A tyrosine on a loop of the target, an HTH LytTR-type domain-containing protein from Paenibacillus, lay against several binder side chains at once and marked one end of the site studied here. The binder was a 78-residue minibinder. All structures were predicted, and each effect came from comparing computed assessments of the interface, not from measurement.

Target sequence (possibly a single domain of the protein): MNVVMAEKDVFEGFEPVKDAFFFRTGSHGLVSFYGRNYTKKKRMSVEELNSLVTHPSFVRVSLQCYVNTSKIAATENHLIYFRDKISYPLTLSVSRRQEQKVKKLLAN

Starting binder sequence: DELRRRIEELERLAGKSSRAFFWQLMQLAHDYPGEIRAIVREVARRVRGISPRIHRRLLEALRNEAFFEGEYVFRYDD

That tyrosine, Y88, met the binder's first helix and the beginning of its second. The second helix continued across the target's strands, past F21, F22, Y34 and R24, while a short binder strand paired with the backbone of target T39 and K41. Each variant was made from, and compared with, the best design up to that point, called the working design.

## Variant 1: F74M

F74M left the predicted binding strength about the same. On the binder's strand, both residues made a backbone hydrogen bond with target T39, an interaction that needs no particular side chain. The flexible methionine also reached target V3 and M5, but contacts were lost elsewhere, including the hydrogen bond from binder W23 to the target T91 backbone. F74 was retained.

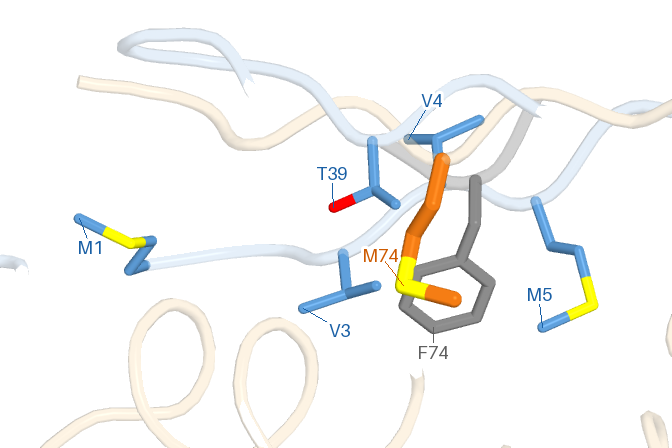
F74M is shown with target V3, M5 and T39, with the old side chain in gray, the new one in orange and target residues in blue. These views use one predicted model apiece and draw its polar contacts as dashes; the text counts only contacts that most of the models share.

## Variant 2: H30F

The H30F variant was expected to be a stronger binder. Histidine at this position in the second helix had rested only against target R24, whereas phenylalanine also covered T25, G26 and Q64. The larger, less polar ring probably made a better fit to this patch, where glycine leaves the backbone accessible. H30F entered the working design.

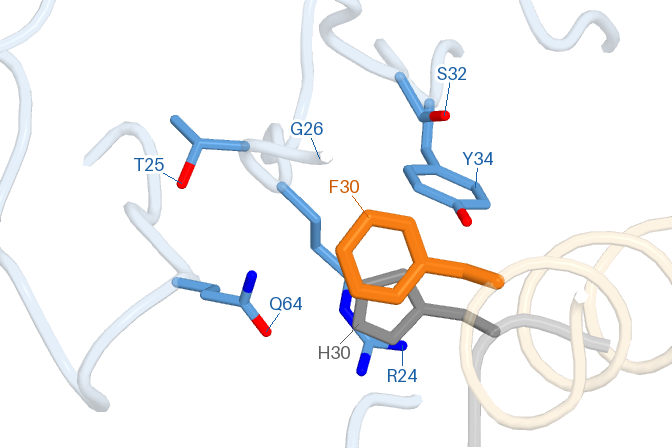
H30F beside target R24, T25, G26 and Q64.

## Variant 3: M26A

With M26A, a weaker binder was predicted. Methionine in the second helix had hydrogen-bonded through its backbone to target Y34 and leaned on T39. Alanine kept that bond and touched both residues, so the contacts alone did not explain the decline. A methyl group may simply have filled the space less well. The mutation was discarded.

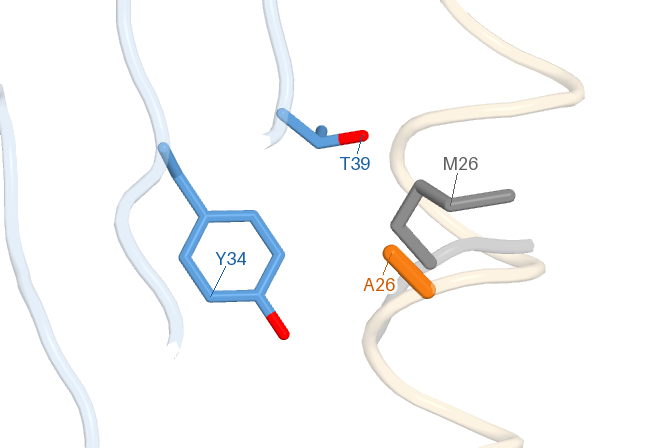
M26A with target Y34 and T39.

## Variant 4: D77P

D77P made no appreciable difference to the expected affinity. Neither residue held a persistent target contact from this loop near the binder's C-terminus. Removing the charge and restricting the backbone were apparently tolerated, and D77 stayed.

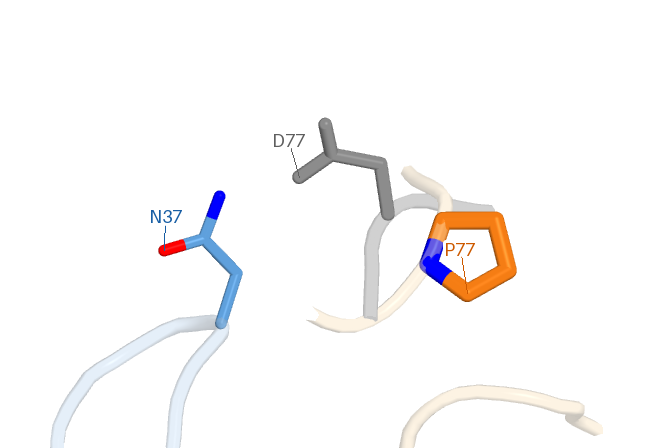
D77P near target N37.

## Variant 5: D77S

The D77S variant was likewise expected to bind about as well as the working design. The small, neutral serine found no lasting partner on the target, again suggesting that this side chain contributed little. It was not adopted.

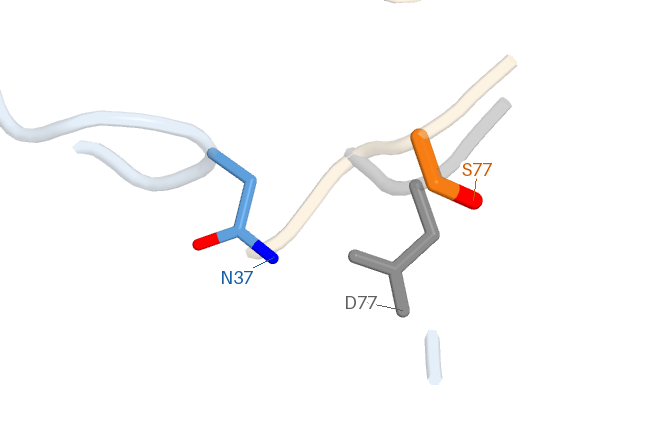
D77S near target N37.

## Variant 6: R75V

Predicted binding was essentially unchanged by R75V. Arginine on the binder's strand had lain against target N2 and shared a backbone hydrogen bond with it, while valine only grazed N2, N37 and Y38. The contacts with N2 therefore seemed dispensable, although valine, a good strand former, brought no advantage. R75 remained.

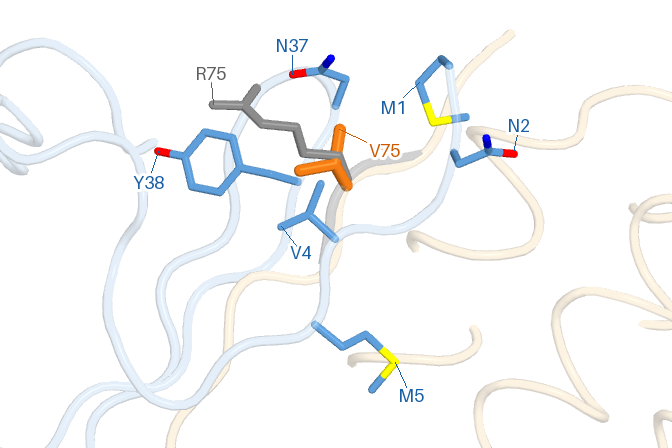
R75V with target N2, N37 and Y38.

## Variant 7: Q24H

Q24H gave a design expected to be a stronger binder. Glutamine and histidine at this second-helix position each only brushed target T91, but the neighboring binder W23 gained packing against T91. The benefit may thus have been indirect, arising from how the tryptophan was seated. Q24H joined H30F in the working design.

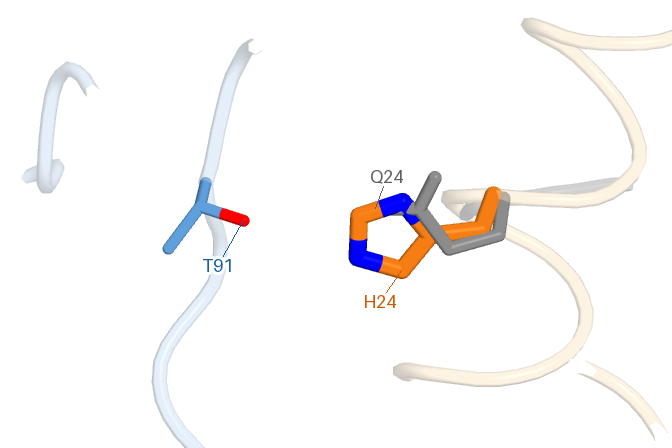
Q24H next to target T91.

## Variant 8: M26A

M26A, now applied to the design carrying H24, was expected to be a much weaker binder. Both methionine and alanine touched target Y34 and T39 and made the backbone hydrogen bond to Y34, though binder R19 lost its contact with target N37. The contacts again accounted poorly for the result, but a decline in both backgrounds suggested that the bulk of methionine supported the interface or the helix itself. M26 was kept.

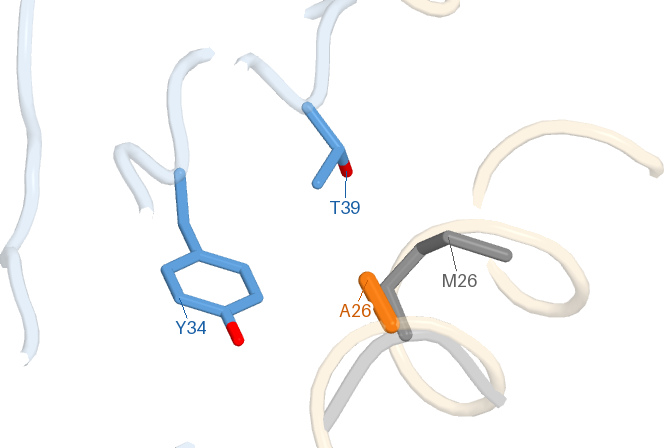
M26A in the H24 background, with target Y34 and T39.

## Variant 9: W23V

A far weaker binder was predicted for W23V. From the second helix, tryptophan had nestled among target F21, F22, Y34, F82, L90 and T91 and donated a hydrogen bond to the T91 backbone. Valine kept no stable target contact, and nearby binder R19 lost its packing on target N37 and L90. The short, branched side chain presumably could not reach into this aromatic and aliphatic pocket, and it had no equivalent of the indole NH. W23 was retained.

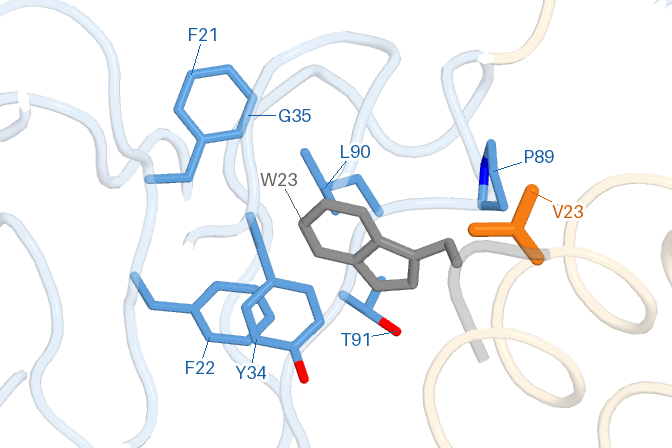
W23V among target F21, F22, Y34, L90 and T91.

## Variant 10: F30H

The reversion F30H was expected to yield a weaker binder. Histidine stayed against target R24 but gave up the contacts that phenylalanine had made with T25, G26 and Q64. This mirrored variant 2 and supported the inference that broader coverage of the patch was useful. The working design kept F30.

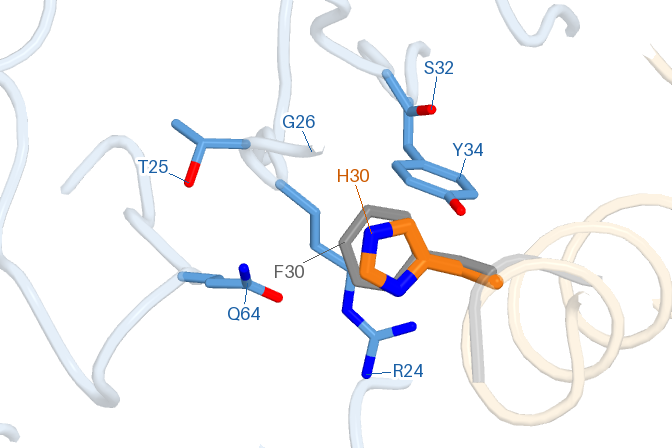
F30H beside target R24, T25, G26 and Q64.

## Variant 11: R63E

R63E had little effect on modelled affinity. This position in the binder's fourth helix did not consistently touch the target with either side chain, which probably explained why a charge reversal was tolerated. The mutation was not carried forward.

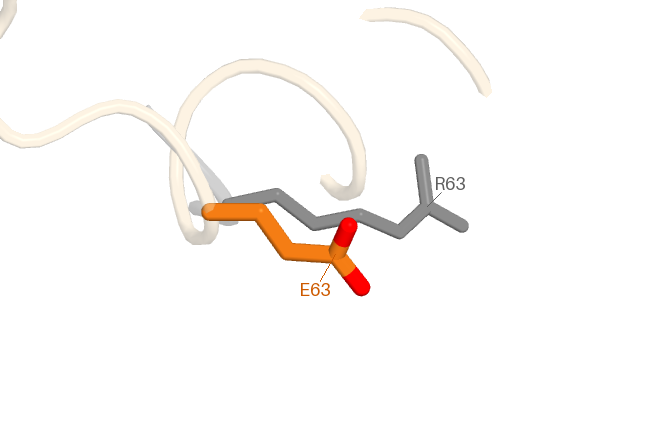
R63E, with no target residue close enough to be drawn.

## Variant 12: S17L

The S17L variant was expected to be a substantially weaker binder. Serine and leucine both contacted target Y88 from the loop preceding the second helix. However, binder R19 lost its hydrogen bond to the target R36 backbone and its packing against I86 and L90. The bulkier leucine may have disturbed the turn and shifted the start of the helix away from those partners. S17 stayed.

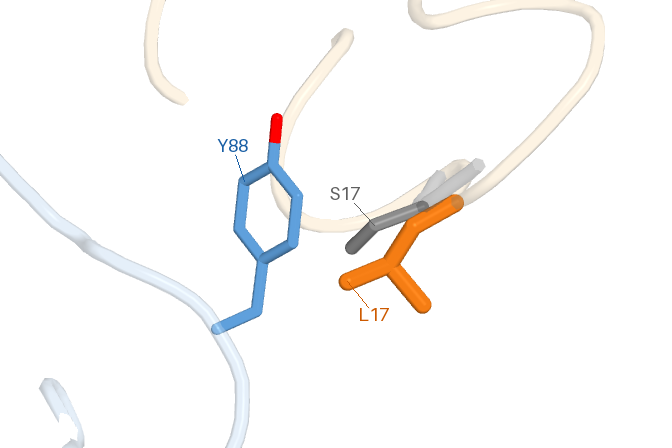
S17L against target Y88.

## Variant 13: R75P

For R75P, the prediction was a stronger binder. In the working design at this stage, the arginine on the binder's strand lay against target F11. Proline made only glancing contact with target N2, V3, N37 and Y38, while the adjacent binder Y76 gained packing on target R36. Since valine had also removed the charge without benefit, albeit in an earlier background, the likelier explanation was that proline's constrained backbone helped to position Y76. R75P was added to the working design.

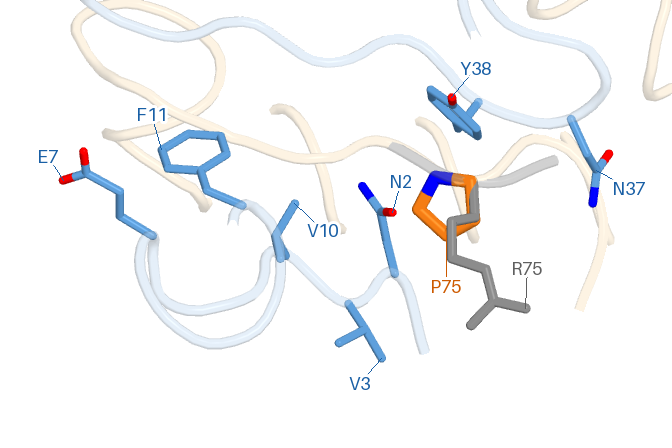
R75P with target N2, V3, F11, N37 and Y38.

## Variant 14: R12I

Expected binding held roughly level with R12I. Arginine in the first helix had hydrogen-bonded to target Y88, whereas isoleucine made no sustained target contact. The bond apparently added little, perhaps because water competes well for polar groups at the edge of an interface. R12 was left in place.

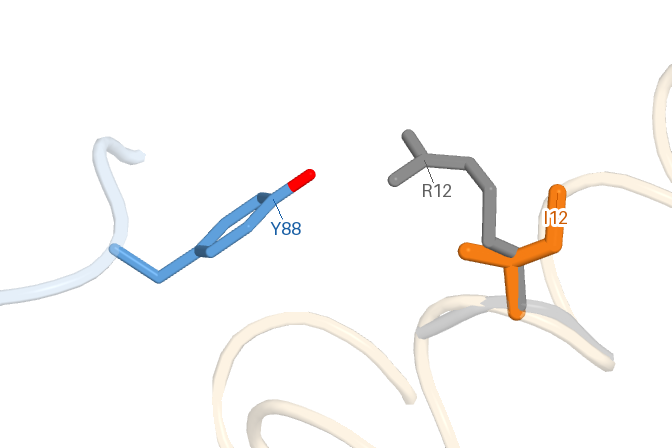
R12I near target Y88.

## Variant 15: A20M

A20M was predicted to make neither a stronger nor a weaker binder. Both residues rested on target Y88 from the start of the second helix. With methionine, binder L13 and S17 no longer reached Y88, and binder Q27 lost its hydrogen bond to the target T91 backbone. The longer side chain seemed to displace existing contacts without a net gain, and A20 was kept.

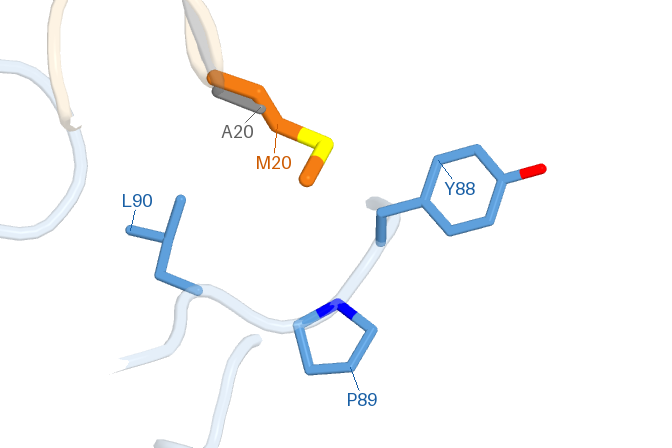
A20M with target Y88, P89 and L90.

## Variant 16: F30Y

The F30Y variant was expected to be a comparable binder. Tyrosine preserved the packing on target R24 and T25 and formed hydrogen bonds to the T25 backbone and to Q64, in place of phenylalanine's packing on G26 and Q64. Polar contacts appeared to substitute about evenly for nonpolar ones. With the histidine results, this suggested that the six-membered ring mattered more than the hydroxyl. F30 remained.

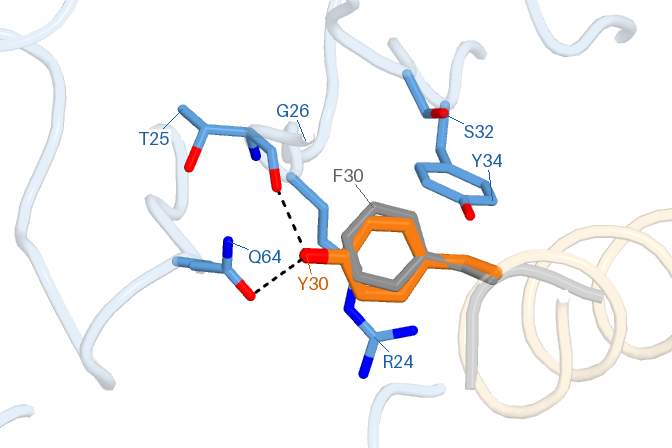
F30Y beside target R24, T25, G26 and Q64.

## Variant 17: D31E

D31E produced no clear shift in predicted affinity. Both acidic residues formed a salt bridge from the second helix to target R24, and the longer glutamate also lay against that arginine. Either length seemed adequate for pairing the charges, and D31 was retained.

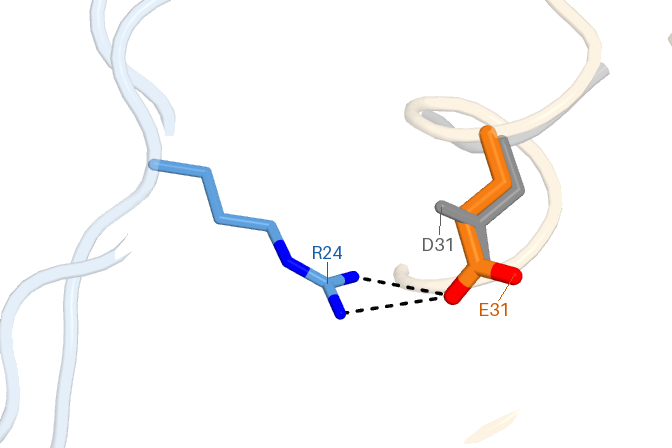
D31E with target R24.

## The final design

The best design overall carried Q24H/H30F/R75P. It was expected to be a much stronger binder than the starting design, and its interface was predicted with confidence.

Final binder sequence: DELRRRIEELERLAGKSSRAFFWHLMQLAFDYPGEIRAIVREVARRVRGISPRIHRRLLEALRNEAFFEGEYVFPYDD

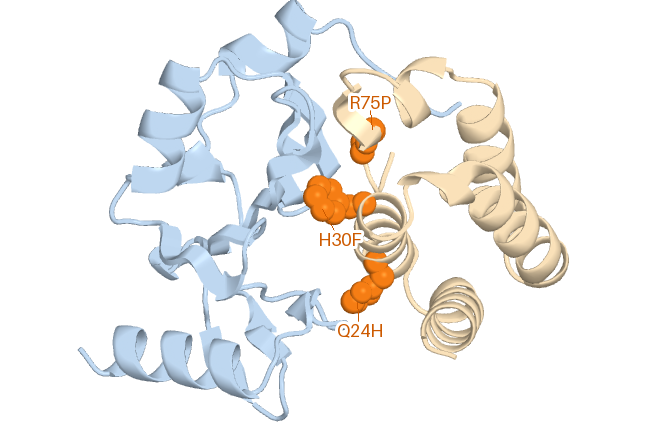
The final complex, with the target in pale blue, the binder in pale orange and the side chains that differ from the start as orange spheres.

## What the predictions favored

The predictions favored a binder anchored by its second helix. Position 23 called for a large aromatic residue, here tryptophan, to occupy the pocket formed by target F21, F22, Y34, F82 and L90 and to hydrogen-bond to the T91 backbone. Position 26 preferred the bulk of methionine beside target Y34 and T39. Position 30 suited phenylalanine or tyrosine over target R24 and T25, and either acidic residue at 31 could pair with R24. Histidine was preferred to glutamine at 24, possibly through its effect on W23.

On either side of this anchor, the models retained binder R19 in a salt bridge with target D84, and backbone pairing from binder Y72, F74 and Y76 to target K41, T39 and N37. The contribution of these contacts was not tested directly, but proline at 75 was favored beside the paired segment. Around target Y88, small residues at binder positions 17 and 20 sufficed.

The changes to avoid, according to the predictions, were shrinking W23 or M26, returning to histidine at 30 and placing a bulky residue such as leucine at 17. The substitutions tried at positions 12, 20, 63, 74 and 77 offered no expected gain.